# Reading a Minibinder Interface, One Variant at a Time

The target is a pentatricopeptide repeat-containing protein from Rotaria, or possibly one domain of it: MSITLTITNKSNYIYATMLKGLISNNMPTKVLDLFDEMNIEPNQAILAVLFSACSQVGNDRAMKIGRKLLNQMPKNFLNDNKLLTSAINMLMRFGDVRSAENLFQMIQKRT

The starting design is a minibinder of 84 residues: SEDERIVGKAIDDFFSKLGKAKTSKEKLAVLDDLLKELEKLSIKQIKMFPRFFARKSASSGVDVPNNILGRILEFLIDKVRASQ

Structure prediction before any mutation:
Amino acid sequence: MSITLTITNKSNYIYATMLKGLISNNMPTKVLDLFDEMNIEPNQAILAVLFSACSQVGNDRAMKIGRKLLNQMPKNFLNDNKLLTSAINMLMRFGDVRSAENLFQMIQKRT
Amino acid sequence: SEDERIVGKAIDDFFSKLGKAKTSKEKLAVLDDLLKELEKLSIKQIKMFPRFFARKSASSGVDVPNNILGRILEFLIDKVRASQ
């Protein structure tokens, strides 16, 4: 494992912890602001926090960010049940019941 | 259908109890009750649950905390994947 790879993994852990702290302190808008300033590709843990922040903020900006992240992320990330849960929860909070159901139905077809 | 009646009753009971719960401990107890009922459901009933739950959530005016909704969804997803 290279030193660069080790540092990158530690940085994602630190960012995920910071973002989870902001959510715990009822600061979901700051989560989205901090992510806009971050210049990293989010891993599954960071994505789950971002989806949670989008669902809590629930305005037009949050919906745009959340849908963009969902569309752009690698599809195999949805094999992570916690991330899939966060994505479906976000869509339900947006009032997009049809997209939430479609996403849930996709796991029934993949096996 | 009988499947829809069973699923609908579990959902109606959940929202009724959640609307009366005042503390986080009480709300977690309501979640535990629902999860026990979900354990009894067939896979067909589990697969239809999200649609009926979302409809009831939209009409009820009862707020479902994000952590509780997440726990419910995680259970449903785990159950469906385990059946496949």

The site is largely helical. The target's Ile88, Met92, Phe104 and Ile107 offer a nonpolar surface, bordered by its polar Asn81, Asn89, Arg93, Glu101 and Gln108. The binder meets it with helices 3 and 4 and the loop between them. Every structure and effect described here comes from computation, not measurement.

Each variant is made by editing the template, meaning the best binder so far.

## Helix 4 and its neighbours

Binder Asp78, on helix 4, hydrogen-bonds to target Asn81. What affinity change should we expect from p.Asp78Leu? None to speak of is predicted, so the template stays. Leucine cannot make the side-chain bond and only grazes Asn81, which suggests that this bond contributes little.

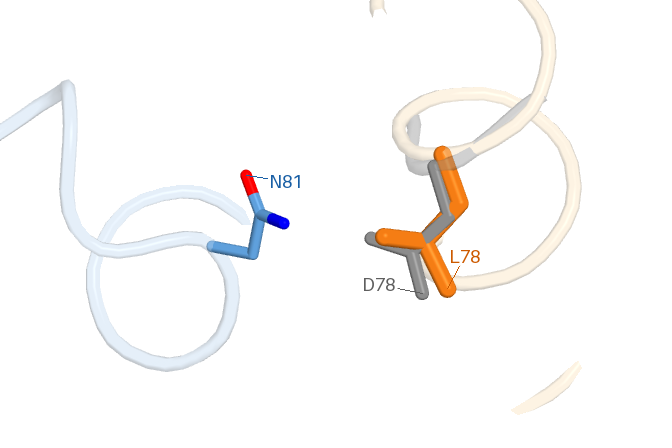
The p.Asp78Leu edit beside target Asn81, with the old side chain gray, the new one orange and the target blue. Dashes in these pictures mark polar contacts in a single prediction; the text counts only contacts that most of the models share.

Now combine p.Phe53Arg, p.Asp78Ser and p.Arg81Lys. Binder Phe53, on helix 3, brushes target Met92, and Asp78 has the bond just described. Binder Arg81 hydrogen-bonds to the target's Asn81 and the backbone of its Leu78 and Asn79, while resting against Asn79 and Ile107. Where does this variant land relative to the template? Below it, with no reliably predicted pose. Lysine may be unable to reproduce arginine's spread of hydrogen bonds, but any of the three edits could be responsible.

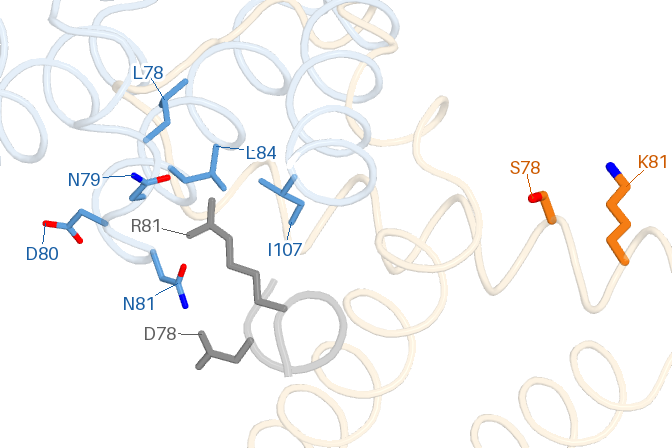
The p.Arg81Lys and p.Asp78Ser edits, laid onto the template's pose, near target Leu78, Asn79, Asn81 and Ile107.

Binder Glu37, on helix 2, has no steady partner; Asn66 hydrogen-bonds to target Arg93; and Ile77 nestles among target Asn81, Leu84, Thr85, Phe104 and Ile107. Does combining p.Glu37Asp, p.Asn66Glu and p.Ile77Leu help, hurt or do nothing? It hurts predicted binding, and the new contacts are uncertain. Leucine's different branching might fit that crowded spot poorly, though this variant does not isolate it.

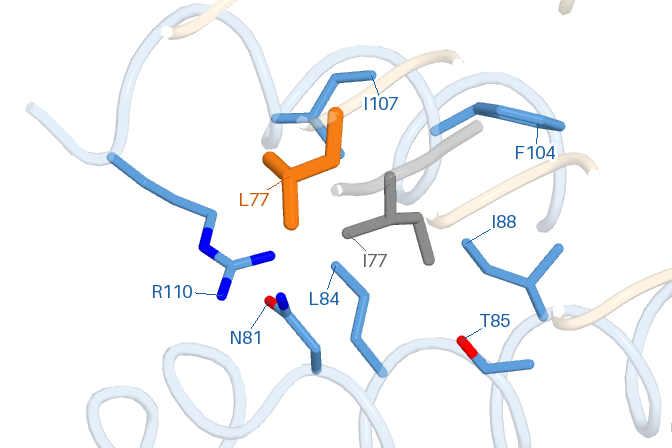
The p.Ile77Leu edit among target Asn81, Leu84, Thr85, Phe104 and Ile107.

Binder Leu76 lies against target Phe104. Will the target be bound less tightly after p.Leu76Gln? No, about equally tightly in the prediction, and the edit is not kept. Glutamine still meets Phe104 and adds a hydrogen bond to target Gln108. The binder shifts, gaining bonds to target Ser86 and Asn89 but losing some packing, so gains and losses may cancel.

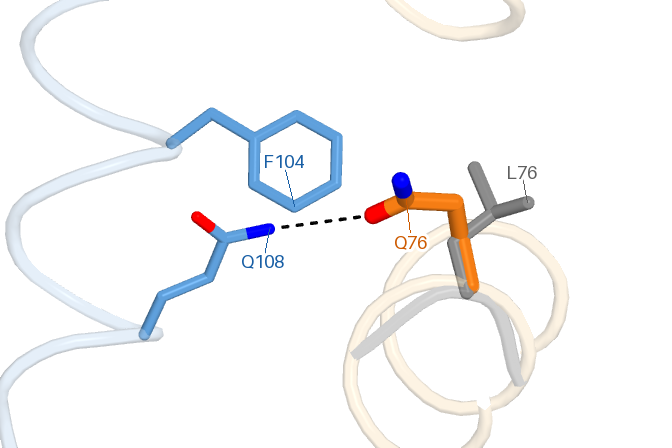
The p.Leu76Gln edit near target Phe104 and Gln108, with the old binder laid onto the new pose.

One turn along, binder Val80 touches target Phe104 and Ile107. Is p.Val80Leu deleterious to binding? Yes, it is predicted to be, and the binder cannot be placed with confidence. Both residues are nonpolar, so the likelier problem is fitting a longer side chain into valine's space.

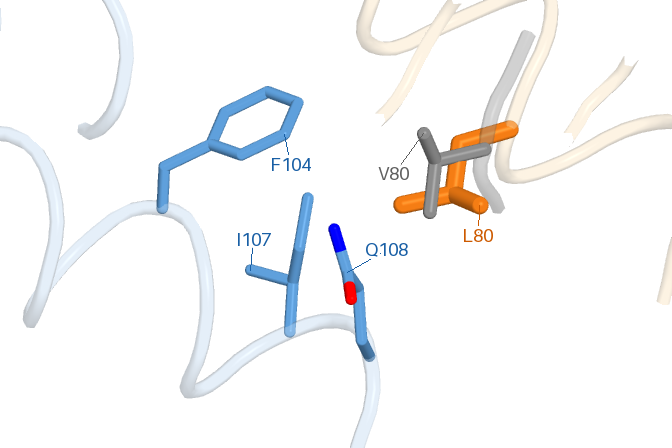
The p.Val80Leu edit, laid onto the template's pose, beside target Phe104, Ile107 and Gln108.

Across on helix 3, binder Lys47 leans on target Gln108. What should p.Lys47Asp do to affinity? The prediction is a decrease, without a dependable pose. Aspartate is much shorter and reverses the charge, and either change could matter.

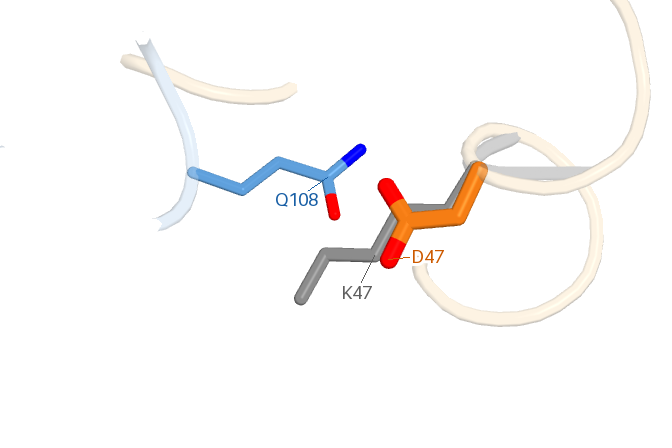
The p.Lys47Asp edit, laid onto the template's pose, opposite target Gln108.

Back on helix 4, binder Glu74 only skims target Lys82 and Thr85. Does p.Glu74Ser land above the template or below it? It comes out on par, and the template stands. Serine keeps a faint contact with Thr85. Apparently, having a lysine nearby does not make this glutamate important.

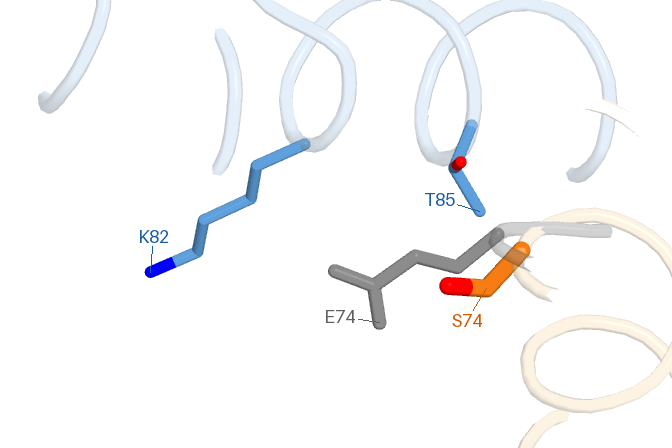
The p.Glu74Ser edit near target Lys82 and Thr85.

Its neighbour, binder Leu73, sits against target Thr85, Ile88, Asn89 and Met92. How would you rate p.Leu73Lys: helpful, harmful or neutral? Very harmful to predicted binding, with no trustworthy pose to inspect. A charged amine probably pays heavily for giving up water beside the nonpolar Ile88 and Met92.

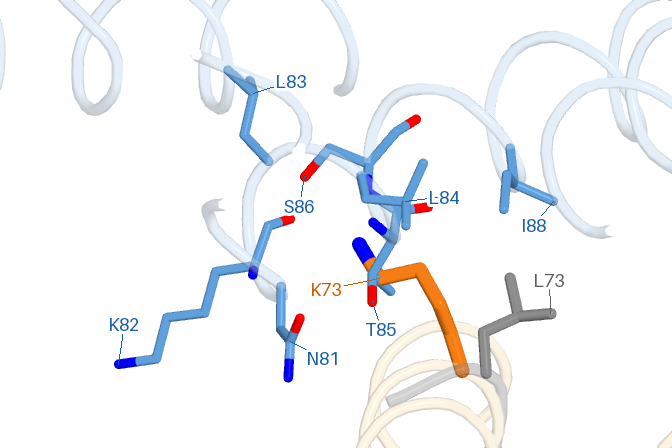
The p.Leu73Lys edit, laid onto the template's pose, near target Leu84, Thr85 and Ile88.

Suppose that same leucine shrinks, through p.Leu73Ala, alongside p.Asn66Ile and p.Gln84Asn. Binder Asn66 bonds to target Arg93, while the binder's terminal Gln84 hardly reaches target Ile107 and Gln108. Is the target now held less tightly? Yes, according to the prediction, which leaves the arrangement unresolved. Alanine may leave a gap where leucine packed, although the other edits cloud that explanation.

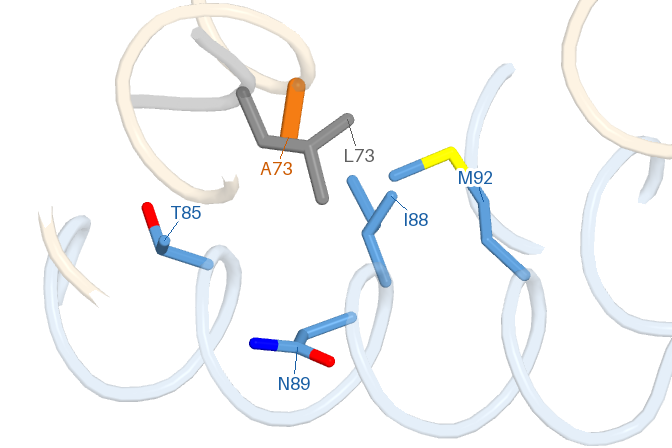
The p.Leu73Ala edit facing target Thr85, Ile88, Asn89 and Met92.

Return to binder Leu76, against target Phe104. Does p.Leu76Lys damage binding? No, it is predicted to be neutral, and it is not carried forward. The pose shifts, and lysine lies along target Phe104 and Gln108. Since glutamine is tolerated too, this position plausibly sits at the rim, where a carbon chain can pack while its polar tip stays exposed.

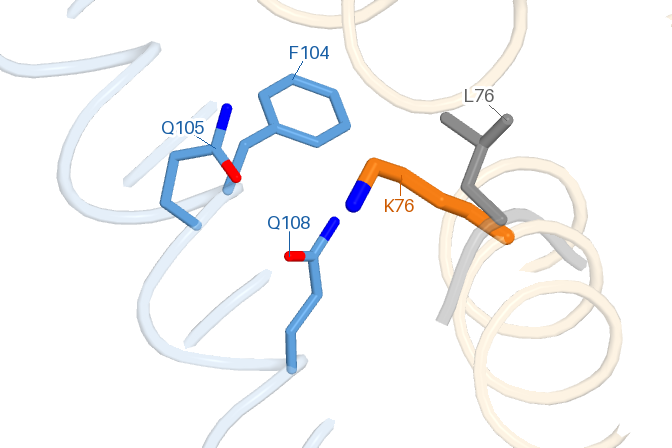
The p.Leu76Lys edit near target Phe104, Gln105 and Gln108, with the old binder laid onto the new pose.

Take p.Leu76Val, p.Arg81Lys and p.Gln84Asn together. They alter, respectively, the contact with target Phe104, the bonds to target Leu78, Asn79 and Asn81, and a glancing touch on target Ile107 and Gln108. Which way does expected affinity move? Down, and no clear pose emerges. Both variants containing p.Arg81Lys fall behind, which suggests a role for the arginine without proving it.

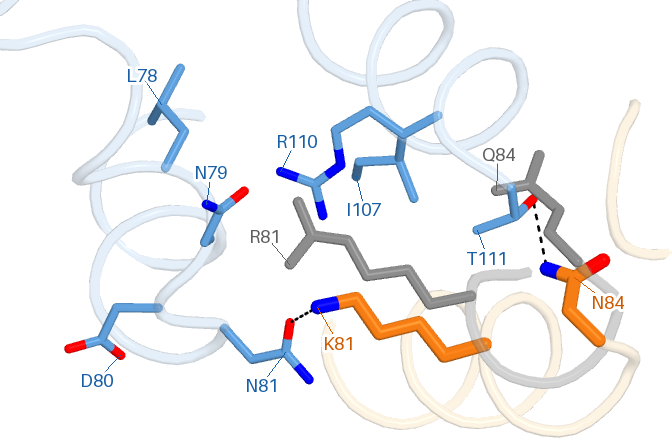
The p.Arg81Lys and p.Gln84Asn edits near target Leu78, Asn79, Asn81, Ile107 and Arg110.

## Helix 3 and the surface around target Met92

The template is still the starting design, whose Ser57, on helix 3, makes no lasting contact with the target. Where does p.Ser57Gln place the variant? Far above the template in predicted binding, so it becomes the new template. Glutamine lightly touches target Met92 and Arg93. Elsewhere, binder Asn66 gains a backbone hydrogen bond with target Asn89, and binder Glu74 settles against target Thr85. The longer side chain may help seat the binder, but these modest contacts do not fully explain so large a gain.

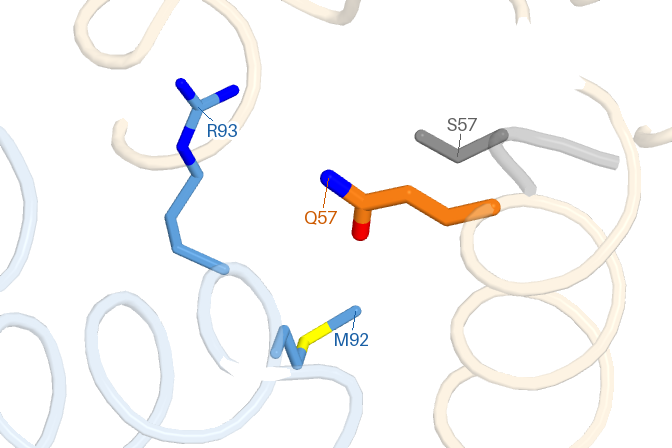
The p.Ser57Gln edit beside target Met92 and Arg93.

Earlier in the same helix, binder Pro50 rests on target Phe104. Does p.Pro50Phe help, hurt or make no difference? It helps predicted binding and joins p.Ser57Gln in the template. The ring reaches target Ile88, Met92, Ala100, Glu101 and Phe104. Binder Gln57 now packs against Met92, and binder Arg55 replaces Arg51 in the salt bridge to target Glu101. Covering more nonpolar surface is the likely benefit, and removing proline may also steady the helix.

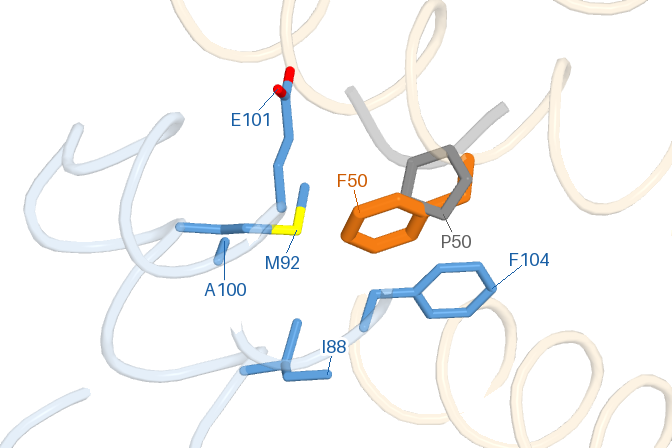
The p.Pro50Phe edit among target Ile88, Met92, Ala100, Glu101 and Phe104.

In this template, Ala54 touches target Met92, Leu69 lies against target Asn89, Met92 and Arg93, and Leu76 meets target Phe104. Will the grip loosen with p.Ala54Gly, p.Leu69Pro and p.Leu76Phe? Yes, it is predicted to loosen greatly, and the pose becomes uncertain. Glycine and proline both tend to destabilize helices, so helices 3 and 4 may each suffer, though the three effects cannot be separated.

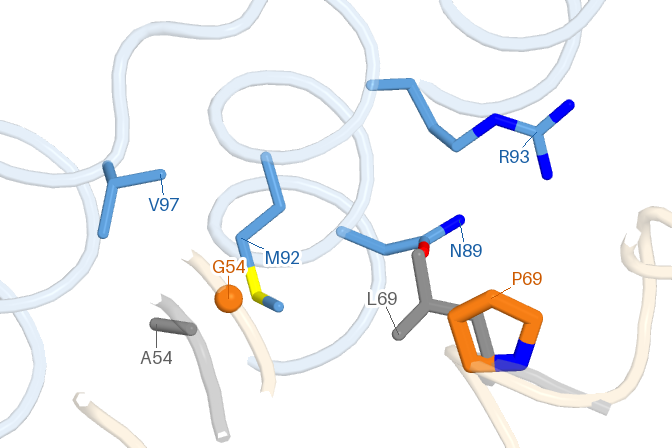
The p.Leu69Pro and p.Ala54Gly edits near target Asn89, Met92, Arg93 and Val97.

## The loop and the helical turns on either side

Binder Val64, in the loop, makes a backbone hydrogen bond to target Arg93. Is p.Val64Trp detrimental? No, it is computed to be neutral, and the template keeps valine. The bond survives, although a little contact is lost elsewhere. An interaction made through the backbone presumably depends little on the side chain.

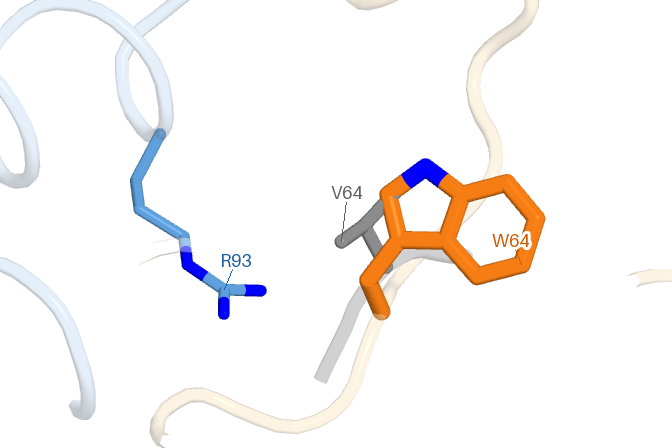
The p.Val64Trp edit beside target Arg93.

Binder Ala54 and Gln57 both touch target Met92, and binder Asn66 has its backbone bond to target Asn89. What change in affinity is expected from p.Ala54Ile, p.Gln57Leu and p.Asn66Tyr? Hardly any, so the template is unchanged. Both new helix 3 residues still meet Met92, with Ile54 also reaching target Val97 and Glu101. Binder Tyr66 keeps the bond and lies against target Ser52, Ser55 and Asn89. However, binder Phe50, Phe53 and Leu69 all lose their packing with target Met92, perhaps offsetting the additions.

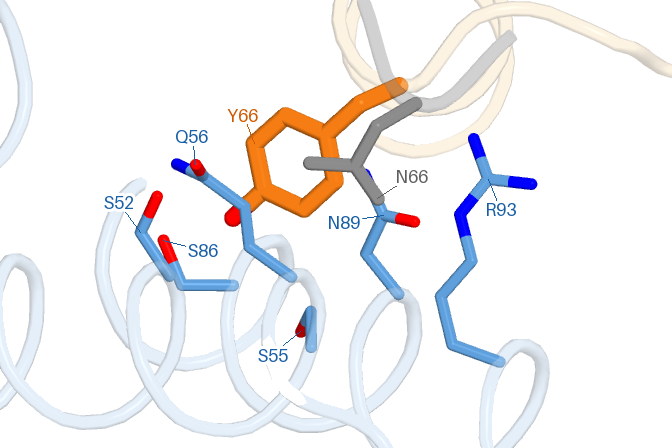
The p.Asn66Tyr edit near target Ser52, Ser55, Asn89 and Arg93.

Consider p.Asn66Ile, p.Leu69Ser and p.Leu73Tyr, along one face of helix 4. All three old residues contact target Asn89; Leu69 also meets target Met92 and Arg93, and Leu73 meets target Ile88 and Met92. Where does this variant stand against the template? Above it in predicted binding, and all three edits are kept.

Binder Ile66 retains the backbone bond and adds packing with target Ser55, Gln56 and Arg93. Binder Ser69 and the backbone of Gly70 both hydrogen-bond to target Asn89, while binder Tyr73 preserves leucine's contacts. Some packing with target Met92 and Phe104 is lost elsewhere, but satisfying the Asn89 amide and widening the interface may outweigh that. Credit belongs to the set, especially as p.Asn66Ile also appears in an earlier losing combination.

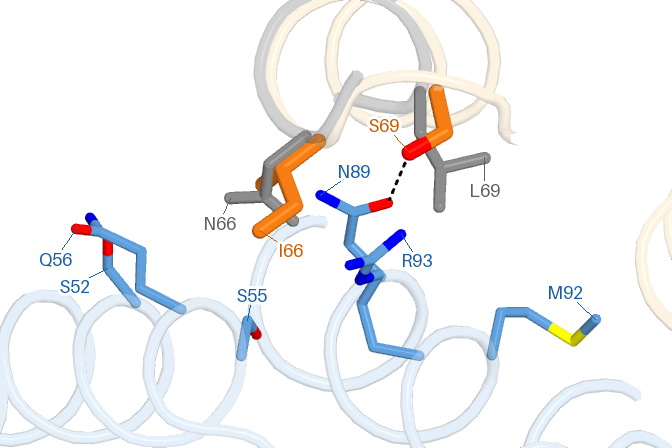
The p.Asn66Ile and p.Leu69Ser edits near target Ser55, Gln56, Asn89, Met92 and Arg93.

## The whole interface

The best design, predicted to bind far better than the starting one, carries p.Pro50Phe, p.Ser57Gln, p.Asn66Ile, p.Leu69Ser and p.Leu73Tyr: SEDERIVGKAIDDFFSKLGKAKTSKEKLAVLDDLLKELEKLSIKQIKMFFRFFARKQASSGVDVPINISGRIYEFLIDKVRASQ

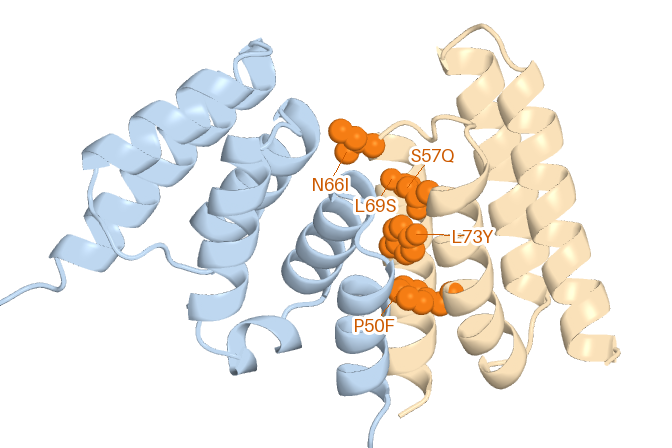
The whole final complex, with the target pale blue, the binder pale orange and the side chains that differ from the start as orange spheres.

So what does this target want from a binder? The predictions favor well-fitted cover for its Ile88, Met92 and Phe104. On the binder, that means an aromatic ring at position 50, a large uncharged residue such as leucine or tyrosine at 73, and a compact valine at 80. Isoleucine at 77 seems worth keeping, on less direct evidence. At 57, they strongly favor glutamine over serine, perhaps for its reach, since leucine there is tolerated in combination.

Around this core, they favor partners for the target's polar groups. Binder Ile66, Ser69 and Tyr73 work as a set around target Asn89. The best design also keeps binder Arg81 bonded to target Leu78, Asn79 and Asn81, and pairs binder Arg55 and Asp63 with target Glu101 and Arg93, respectively, although neither salt bridge is tested directly.

Binder positions 64, 74, 76 and 78 accept the single edits tried, without gain. The predictions argue against lysine at 73, leucine at 80 and aspartate at 47 and, more tentatively, against alanine at 73, lysine at 81 and helix-weakening residues at 54 and 69.